The binder covered a patch of small ribosomal subunit protein uS8 from Neorickettsia sennetsu formed by a helix near the N-terminus, the loops around it and the neighbouring strands. The patch mixed arginines with polar and hydrophobic side chains. Nothing here was tested at the bench: the structures and all effects on binding came from a prediction model.

The target sequence was: MPNSLIADAVARIRNGQMARLREVTIYHSRVLVEIAALLKEEGYIVGYEVIEIRPSVKRIIIRLKYYCGQPVISKLKLFSRPGKRIYSRACEIPKFYGGLGISVLSTSKGILPSYKAVSSNCGGELLFGVY

The starting design, an 84-residue minibinder, was: MKITVEYIRNGKAKAKTFEGPYDPKDKKSVERVIKGILKAIAKLIGEPVPESIKILLQENGNLDVVYPPYEDKKESFFVSIEEQ

A model of the two together, with the target as the first chain:
């Protein structure tokens, strides 16, 4: 298992977008399902599917999204790592690419995009940015 | 190192696992593991590996399977490399 499931998933998604793949597969976890759902809701991926490859072992299949032949996900930047967690208060959440992208946070209210964390006055751990 | 190759098609998966040393900074080590992955792919699909399939070494040490983008391709490979 990788040391950070989120770091591994970010890397696999970024690599798949650069290679223009139709879909990528990532490890399964409850947090990663929430992240996939967030990315779909925010329009960065076409969708996702959880599959069981053998008893008690699951994967998430991410269907990558392209517009006019270009990856919809242009940049993915990992913030928090297992050895260096980064936290932000709601009023200090940085705008990613001048507000054109989003930051994804782990908060007491769940996995939220930056604009929802700000509107809910809810800080948390800054996981990664997507543009 | 334990290297697992999963072939996922239509929501179903088959897997092959092999063992061997892996150092992503050593060209010979990467080449040996790539050959192992290609062998596993051939067994998983039941035919010789198409020449269009490539195995790429990524910055994080992952070995990703890249195959030509086809409009209706509904299959993928997942490679994991884990400590024993």
């Amino acid at each position: 298992m990788p040391n950070s499931l989120i770091a591994d998933a970010v890397a696999r998604i970024r690599n798949g977008q650069m290679a223009r793949l139709r879909e990528v597969t990532i490890y399964h976890s409850r947090v990663l399902v929430e992240i996939a759902a967030l990315l779909k809701e925010e329009g960065y991926i076409v969708g996702y599917e959880v599959i069981e490859i053998r008893p008690s072992v699951k994967r998430i299949i991410i269907r990558l999204k392209y517009y006019c032949g270009q990856p919809v996900i242009s940049k993915l930047k990992l913030f928090s790592r297992p050895g260096k967690r980064i936290y932000s208060r709601a009023c200090e959440i940085p705008k990613f690419y001048g507000g054109l992208g989003i930051s994804v946070l782990s908060t007491s209210k769940g996995i939220l995009p930056s604009y929802k964390a700000v509107s809910s006055n809810c800080g948390g751990e800054l996981l990664f940015g997507v543009y | 190192m334990k290297i697992t190759v999963e072939y996922i098609r239509n929501g179903k998966a088959k897997a092959k696992t092999f063992e061997g040393p892996y150092d992503p900074k050593d060209k010979k080590s990467v080449e040996r593991v790539i050959k192992g992955i290609l062998k596993a792919i051939a067994k998983l699909i039941g035919e010789p590996v198409p020449e269009s399939i490539k195995i790429l070494l990524q910055e994080n040490g992952n070995l990703d399977v890249v195959y030509p983008p086809y409009e209706d391709k509904k299959e993928s490979f997942f490679v994991s490399i884990e400590e024993q």

Each step mutated the working design, meaning the best one so far. The first made Asn60His and Val66Trp in the binder. Asn60, in a loop, grazed the target's Ala11, while Val66, on strand 4, rested against its Ala19. Computed binding went down, and no reliable pose emerged. Tryptophan may have been too large for a spot that suited valine, though the histidine could also have been responsible.

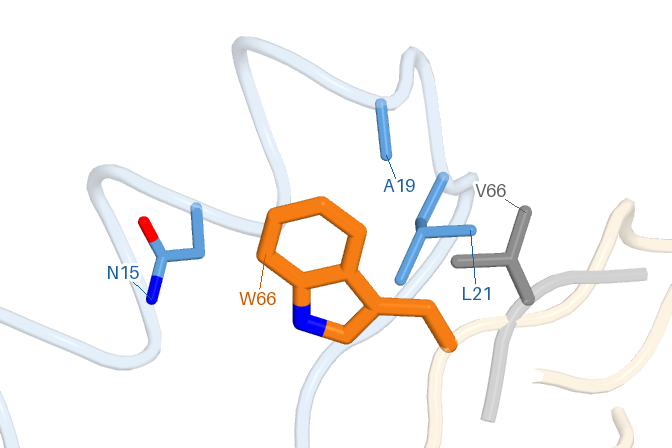
Val66Trp beside target Asn15, Ala19 and Leu21, with the old side chain gray, the new one orange and target residues blue. These views use one predicted model apiece and draw its polar contacts as dashes; the discussion ignores those that don't recur across predictions.

Step 2 combined Glu6Lys, Asp64Tyr, Ser80Lys and Glu82Ser. The binder's Glu6, on strand 1, lay against target Ile53 and formed a salt bridge with target Arg59, and Asp64, on strand 4, hydrogen-bonded to target Asn15. Ser80 and Glu82 only brushed the target. This variant was a far poorer predicted binder and could not be placed with confidence. Removing three acids and adding two lysines plausibly suited the arginine-rich surface badly.

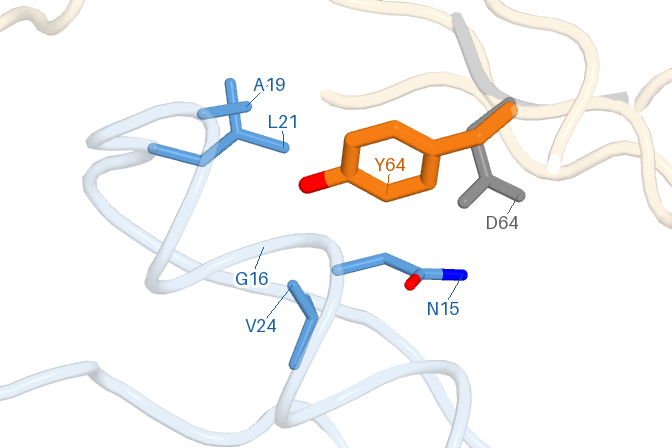
Asp64Tyr overlaid on the earlier design's pose, near target Asn15, Ala19, Leu21 and Val24.

Glu6Lys came next with Val66Ala, changing the partners of target Arg59 and Ala19. Computed binding fell steeply, leaving no dependable pose. Lysine would put a positive charge where a negative one had paired with arginine, and alanine would offer less surface for packing. Either could have contributed.

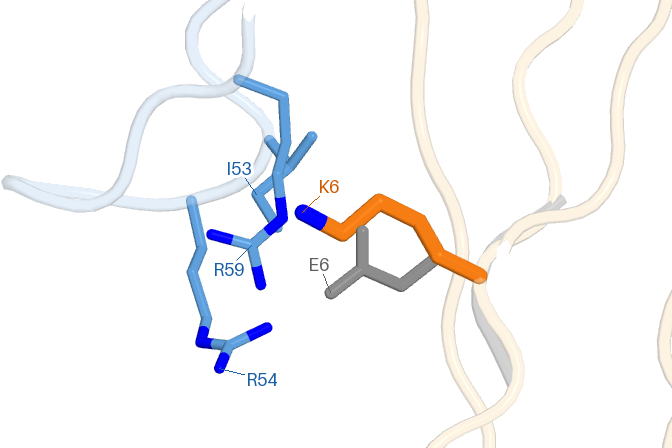
Glu6Lys overlaid on the earlier design's pose, near target Ile53, Arg54 and Arg59.

Step 4 made Phe78Met and Ser80Gln, both on the binder's strand 5. Phe78 sat against target Arg12, Thr25, Ile26, Tyr27 and Arg59, whereas Ser80 hardly reached Tyr27. The result was a better predicted binder and became the working design. Met78 kept all of those neighbours except Arg12, and Gln80 now packed against Tyr27.

The pose also shifted. The binder's Glu6 gained a salt bridge to target Arg54, its Leu56 met Asn15, and its Gln58 hydrogen-bonded to Asp8. Meanwhile binder Ile8 left Thr25 and Ile51, and Val66 left Ala19. Flexible methionine and longer glutamine may have let the strand settle differently, but their effects were not separated.

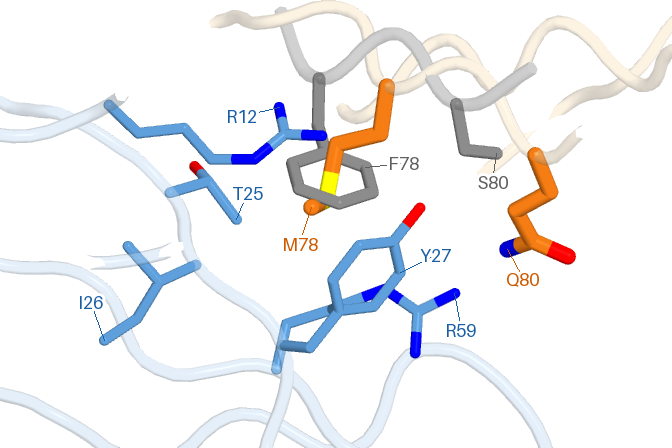
Phe78Met and Ser80Gln with target Arg12, Thr25, Ile26, Tyr27 and Arg59.

Step 5 brought Ala13Tyr, Glu59Asp, Pro68Ala and Ser76Ala. The binder's Ala13 touched target Ile53, Glu59 paired with Arg81, Pro68 lay on Leu21, and Ser76 hydrogen-bonded to Thr25. Computed binding dropped sharply, with no trustworthy pose. Alanine could not replace the serine's hydroxyl, aspartate might have fallen short of the arginine, and tyrosine might have crowded Ile53.

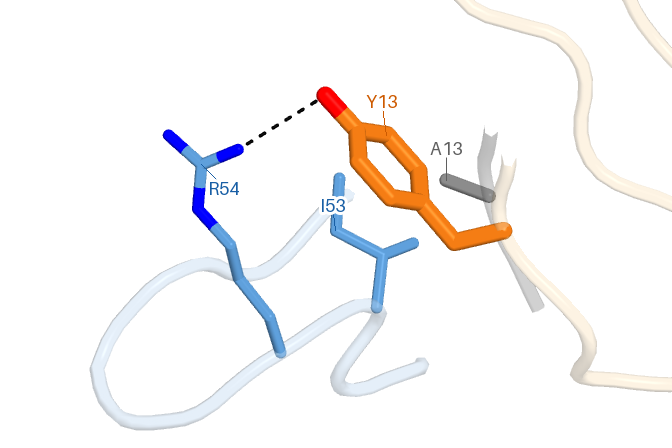
Ala13Tyr beside target Ile53 and Arg54.

Asp64Glu and Pro68Lys followed. In the current pose, Asp64 packed and formed a salt bridge with target Arg12 while hydrogen-bonding to Asn15, and the loop residue Pro68 touched target Leu21. Computed binding went up, and both mutations were carried forward. Glu64 kept the hydrogen bond and packed against both Arg12 and Asn15, although the salt bridge was gone. Lys68 still lay on Leu21, and the binder's Asp72 gained contact with target Arg22. Glutamate's extra methylene may have fitted the helix surface better, but the change at 68 could equally have helped.

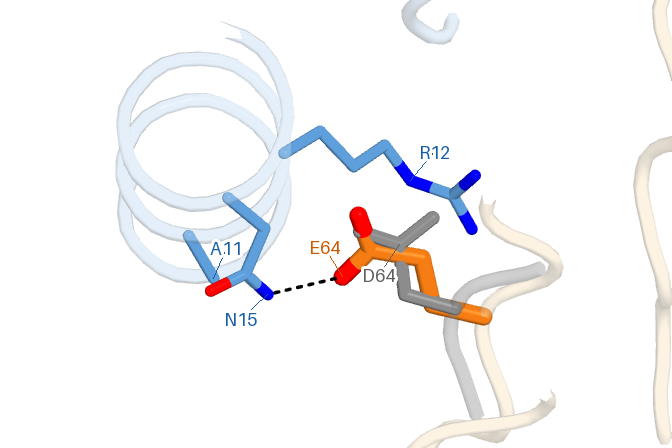
Asp64Glu with target Ala11, Arg12 and Asn15.

Step 7 introduced Lys12Arg, Asn60Gln, Glu64Trp and Lys74Met. The binder's Lys12 skimmed target Glu52 and Ile53, Asn60 hydrogen-bonded to the backbone of Asn3, Glu64 held Arg12 and Asn15, and Lys74 paired with Glu23. A much poorer predicted binder resulted, without a credible pose. Several polar contacts were disturbed at once, and a bulky indole seemed an unlikely substitute for the carboxylate at 64.

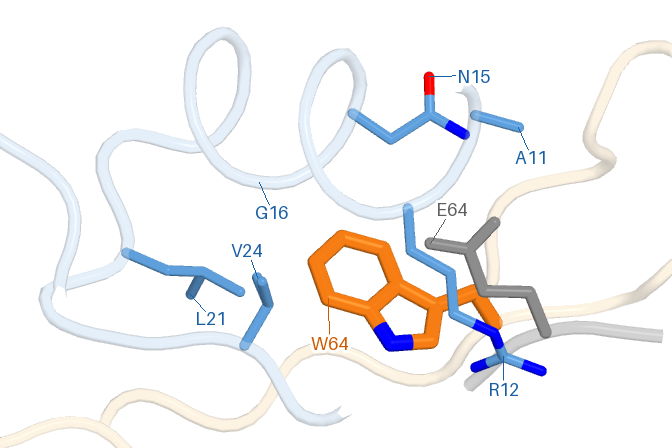
Glu64Trp among target Ala11, Arg12, Asn15, Leu21 and Val24.

Step 8 paired Glu64Val with Met78Leu, altering the binder's contact with Arg12 and Asn15 on the target helix and its packing around Thr25 and Tyr27. Computed binding went down a long way, and the pose was uncertain. Valine's side chain could not hydrogen-bond to Asn15, and branched leucine may have fitted less well than methionine or a flat phenyl ring.

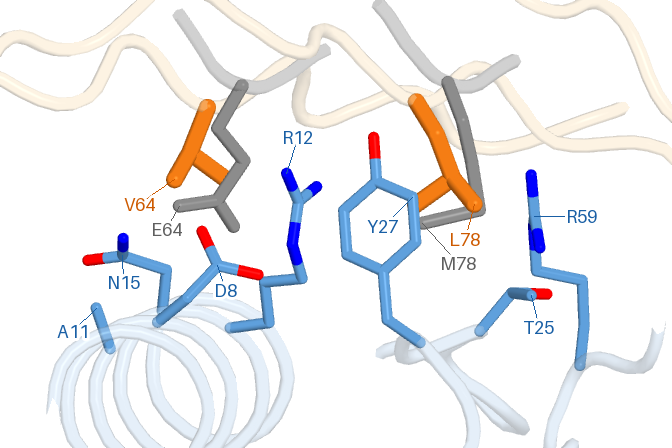
Met78Leu and Glu64Val near target Arg12, Asn15, Thr25, Tyr27 and Arg59.

Ala13Val and Glu82Met were tried next. Ala13, on the binder's strand 2, touched target Ile53, and Glu82 had only a glancing contact with target Met1. Computed binding was essentially unchanged, so the working design stayed as it was. Val13 reached Arg54 as well as Ile53, while Met82 remained marginal. There was apparently room for a slightly larger residue at 13, with no evident benefit.

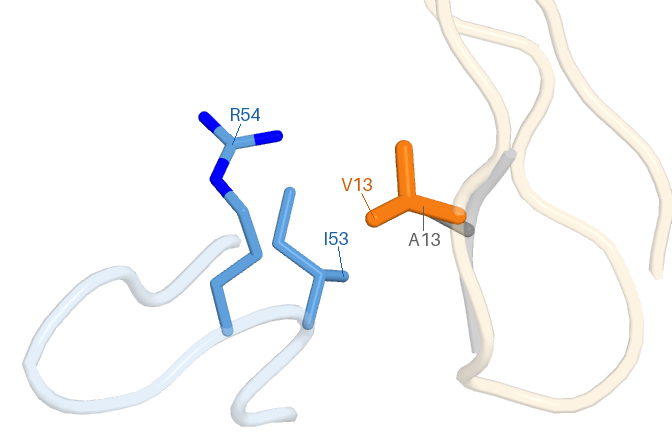
Ala13Val beside target Ile53 and Arg54.

Step 10 made Ile8Asp, Gly11Tyr, Ala13Leu and Asp72Glu. The binder's Ile8 and Ala13 both packed against target Ile53, Gly11 hovered near Ile51, Glu52 and Ile53, and Asp72 touched Arg22. The variant was a far poorer predicted binder that found no convincing placement. A charge and two larger side chains around hydrophobic Ile53 probably spoiled the fit, and losing glycine may have strained the loop.

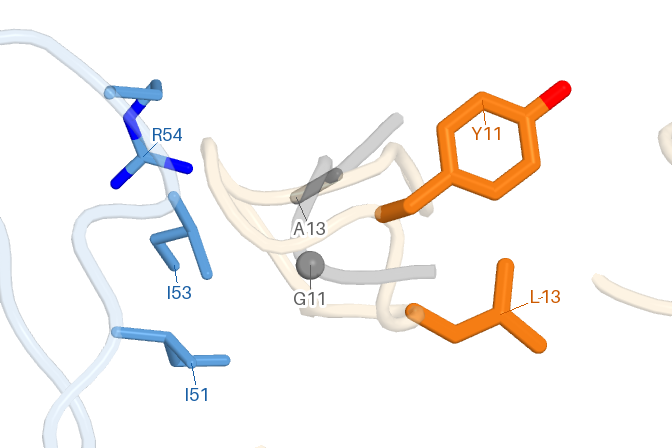
Gly11Tyr and Ala13Leu overlaid on the earlier design's pose, near target Ile51, Ile53 and Arg54.

Then came Glu6Trp, Leu56Ser, Gln58Tyr and Lys74Arg. The binder's Glu6 bridged target Arg54 and Arg59, and Lys74 paired with Glu23. On strand 3, Leu56 rested on target Asn15, while Gln58 hydrogen-bonded to Asp8 and packed against it and Ala11. Computed binding fell heavily, and no pose could be trusted. Tryptophan could form neither of the glutamate's salt bridges, and the strand 3 changes may have upset the fit against the helix.

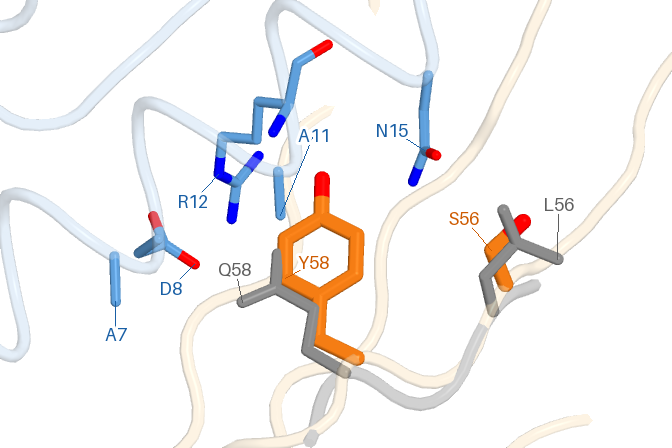
Gln58Tyr and Leu56Ser facing target Ala7, Asp8, Ala11, Arg12 and Asn15.

Step 12 combined Tyr7Arg, Leu38Lys, Gly46Asn and Lys74Gln. The first three positions, in the binder's strand 1, helix and a loop, had no consistent contact with the target. Lys74, also in a loop, formed the salt bridge to target Glu23. This was a better predicted binder, and all four mutations entered the working design. Gln74 only brushed Glu23, and the other three still made no lasting contact. The contacts did not explain the gain, though they showed that this design could do without that salt bridge.

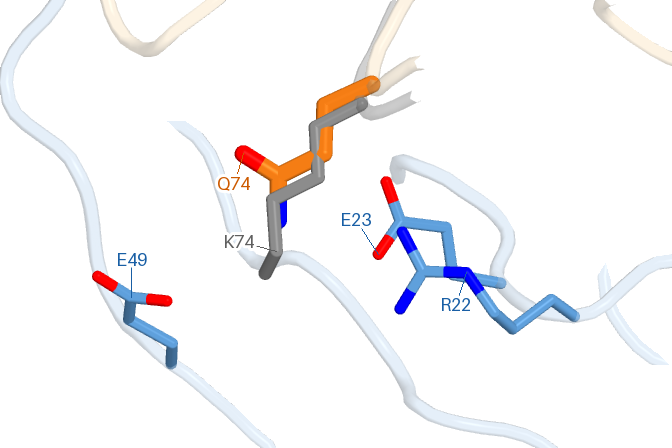
Lys74Gln near target Arg22, Glu23 and Glu49.

Step 13 made Gly11Arg, Gln58Tyr, Glu64Met and Met78Glu. Gly11 lay loosely by target Ile51 to Ile53, Gln58 and Glu64 hydrogen-bonded to target Asp8 and Asn15 respectively, and Met78 packed against Thr25, Ile26, Tyr27 and Arg59. Computed binding went far down, with no secure pose. Both hydrogen bonds were put at risk, and a carboxylate at 78 may have been costly to bury even with an arginine nearby.

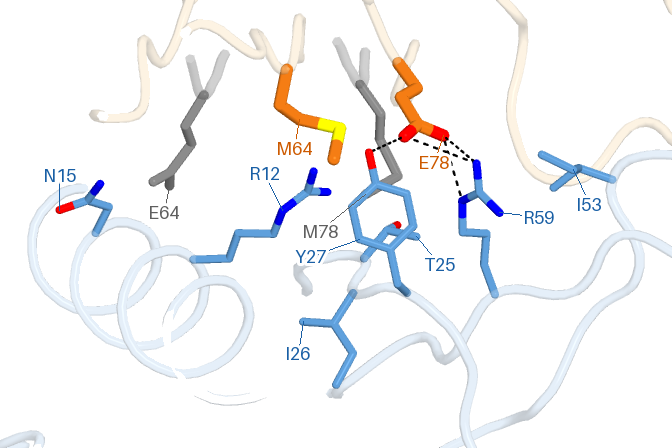
Met78Glu and Glu64Met with target Arg12, Asn15, Thr25, Ile26, Tyr27 and Arg59.

Glu6Trp and Glu64Val were then combined, replacing the binder's partner for target Arg54 and Arg59 and its partner for Arg12 and Asn15. The pair gave a much poorer predicted binder whose position remained unresolved. The likely cause was the loss of acids facing arginines, though the share of each was unknown.

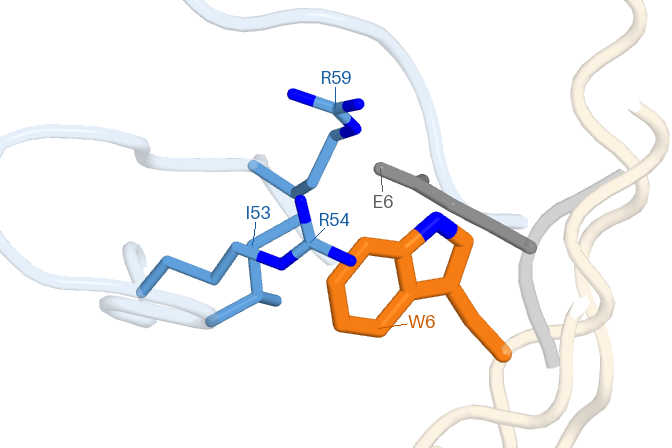
Glu6Trp beside target Ile53, Arg54 and Arg59.

Step 15 introduced Leu56Ser, Gln58Phe, Asp72Trp and Val79Trp. The binder's Leu56 and Gln58 met the target helix at Asn15, Asp8 and Ala11, Asp72 touched Arg22, and the backbone of Val79 hydrogen-bonded to Tyr27. Computed binding declined steeply, and no reliable complex was modelled. Phenylalanine could not keep the hydrogen bond to Asp8, and the tryptophans may have added more bulk than the fold or interface could take.

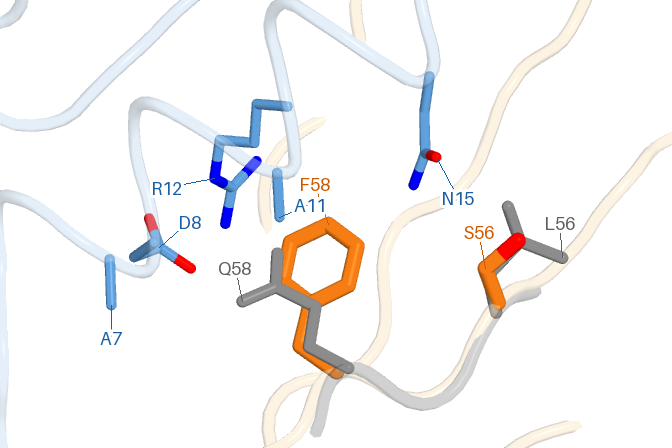
Gln58Phe and Leu56Ser facing target Ala7, Asp8, Ala11, Arg12 and Asn15.

Step 16 paired Glu64Arg with Met78Trp, at the binder positions that met target Arg12 and Asn15 and the stretch from Thr25 to Tyr27. It was a far poorer predicted binder, lacking any well-defined pose. Arginine would face a like charge in Arg12, and tryptophan may have overfilled a site that had accepted phenylalanine and methionine.

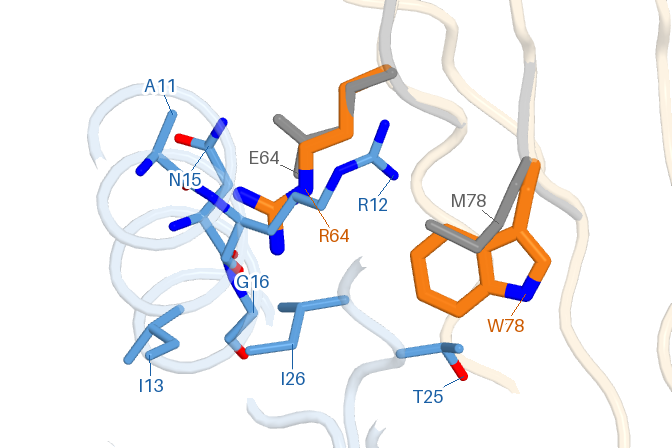
Met78Trp and Glu64Arg overlaid on the earlier design's pose, near target Arg12, Asn15, Thr25 and Ile26.

The best design overall was the one from step 12, a far better predicted binder than the start, with a confidently modelled interface. It carried Tyr7Arg, Leu38Lys, Gly46Asn, Asp64Glu, Pro68Lys, Lys74Gln, Phe78Met and Ser80Gln.

Its sequence was: MKITVERIRNGKAKAKTFEGPYDPKDKKSVERVIKGIKKAIAKLINEPVPESIKILLQENGNLEVVYKPYEDKQESFMVQIEEQ

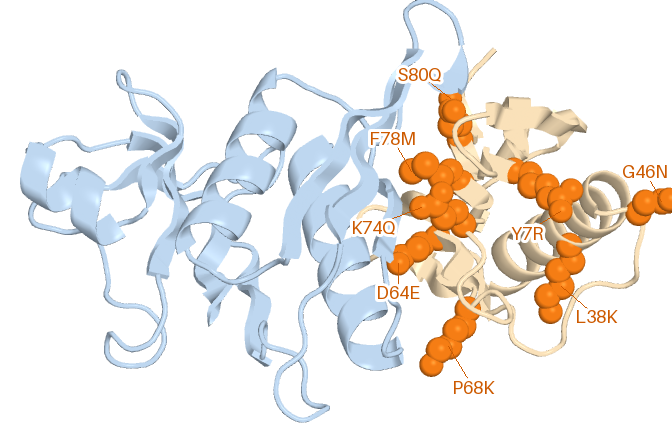
The final complex, with the target pale blue, the binder pale orange and side chains that differ from the start as orange spheres.

Since no mutation was tested alone, these preferences remained inferences. The predictions favored acids facing the target's arginines, notably binder Glu6 at Arg54 and Arg59, and Glu64 at Arg12 and Asn15, with Glu59 also pairing with Arg81. Along the target helix and N-terminus, they favored keeping Leu56 against Asn15 and the amide side chains Gln58, Asn60 and Asn62 to hydrogen-bond with Asp8 and Asn3.

On strand 5, the preferred arrangement was flexible, hydrophobic Met78 against target Thr25 to Tyr27, with Ser76 bonding to Thr25, and Gln80 and the Val79 backbone meeting Tyr27. Target Ile53 was suited by nonpolar partners, Ile8 and a small residue at 13, while binder Lys68 and Asp72 covered Leu21 and Arg22. The changes to avoid were positive or hydrophobic replacements for the acids at 6 and 64, aromatic rings at 58, and leucine, glutamate or tryptophan at 78, all of which appeared only in far poorer predicted binders.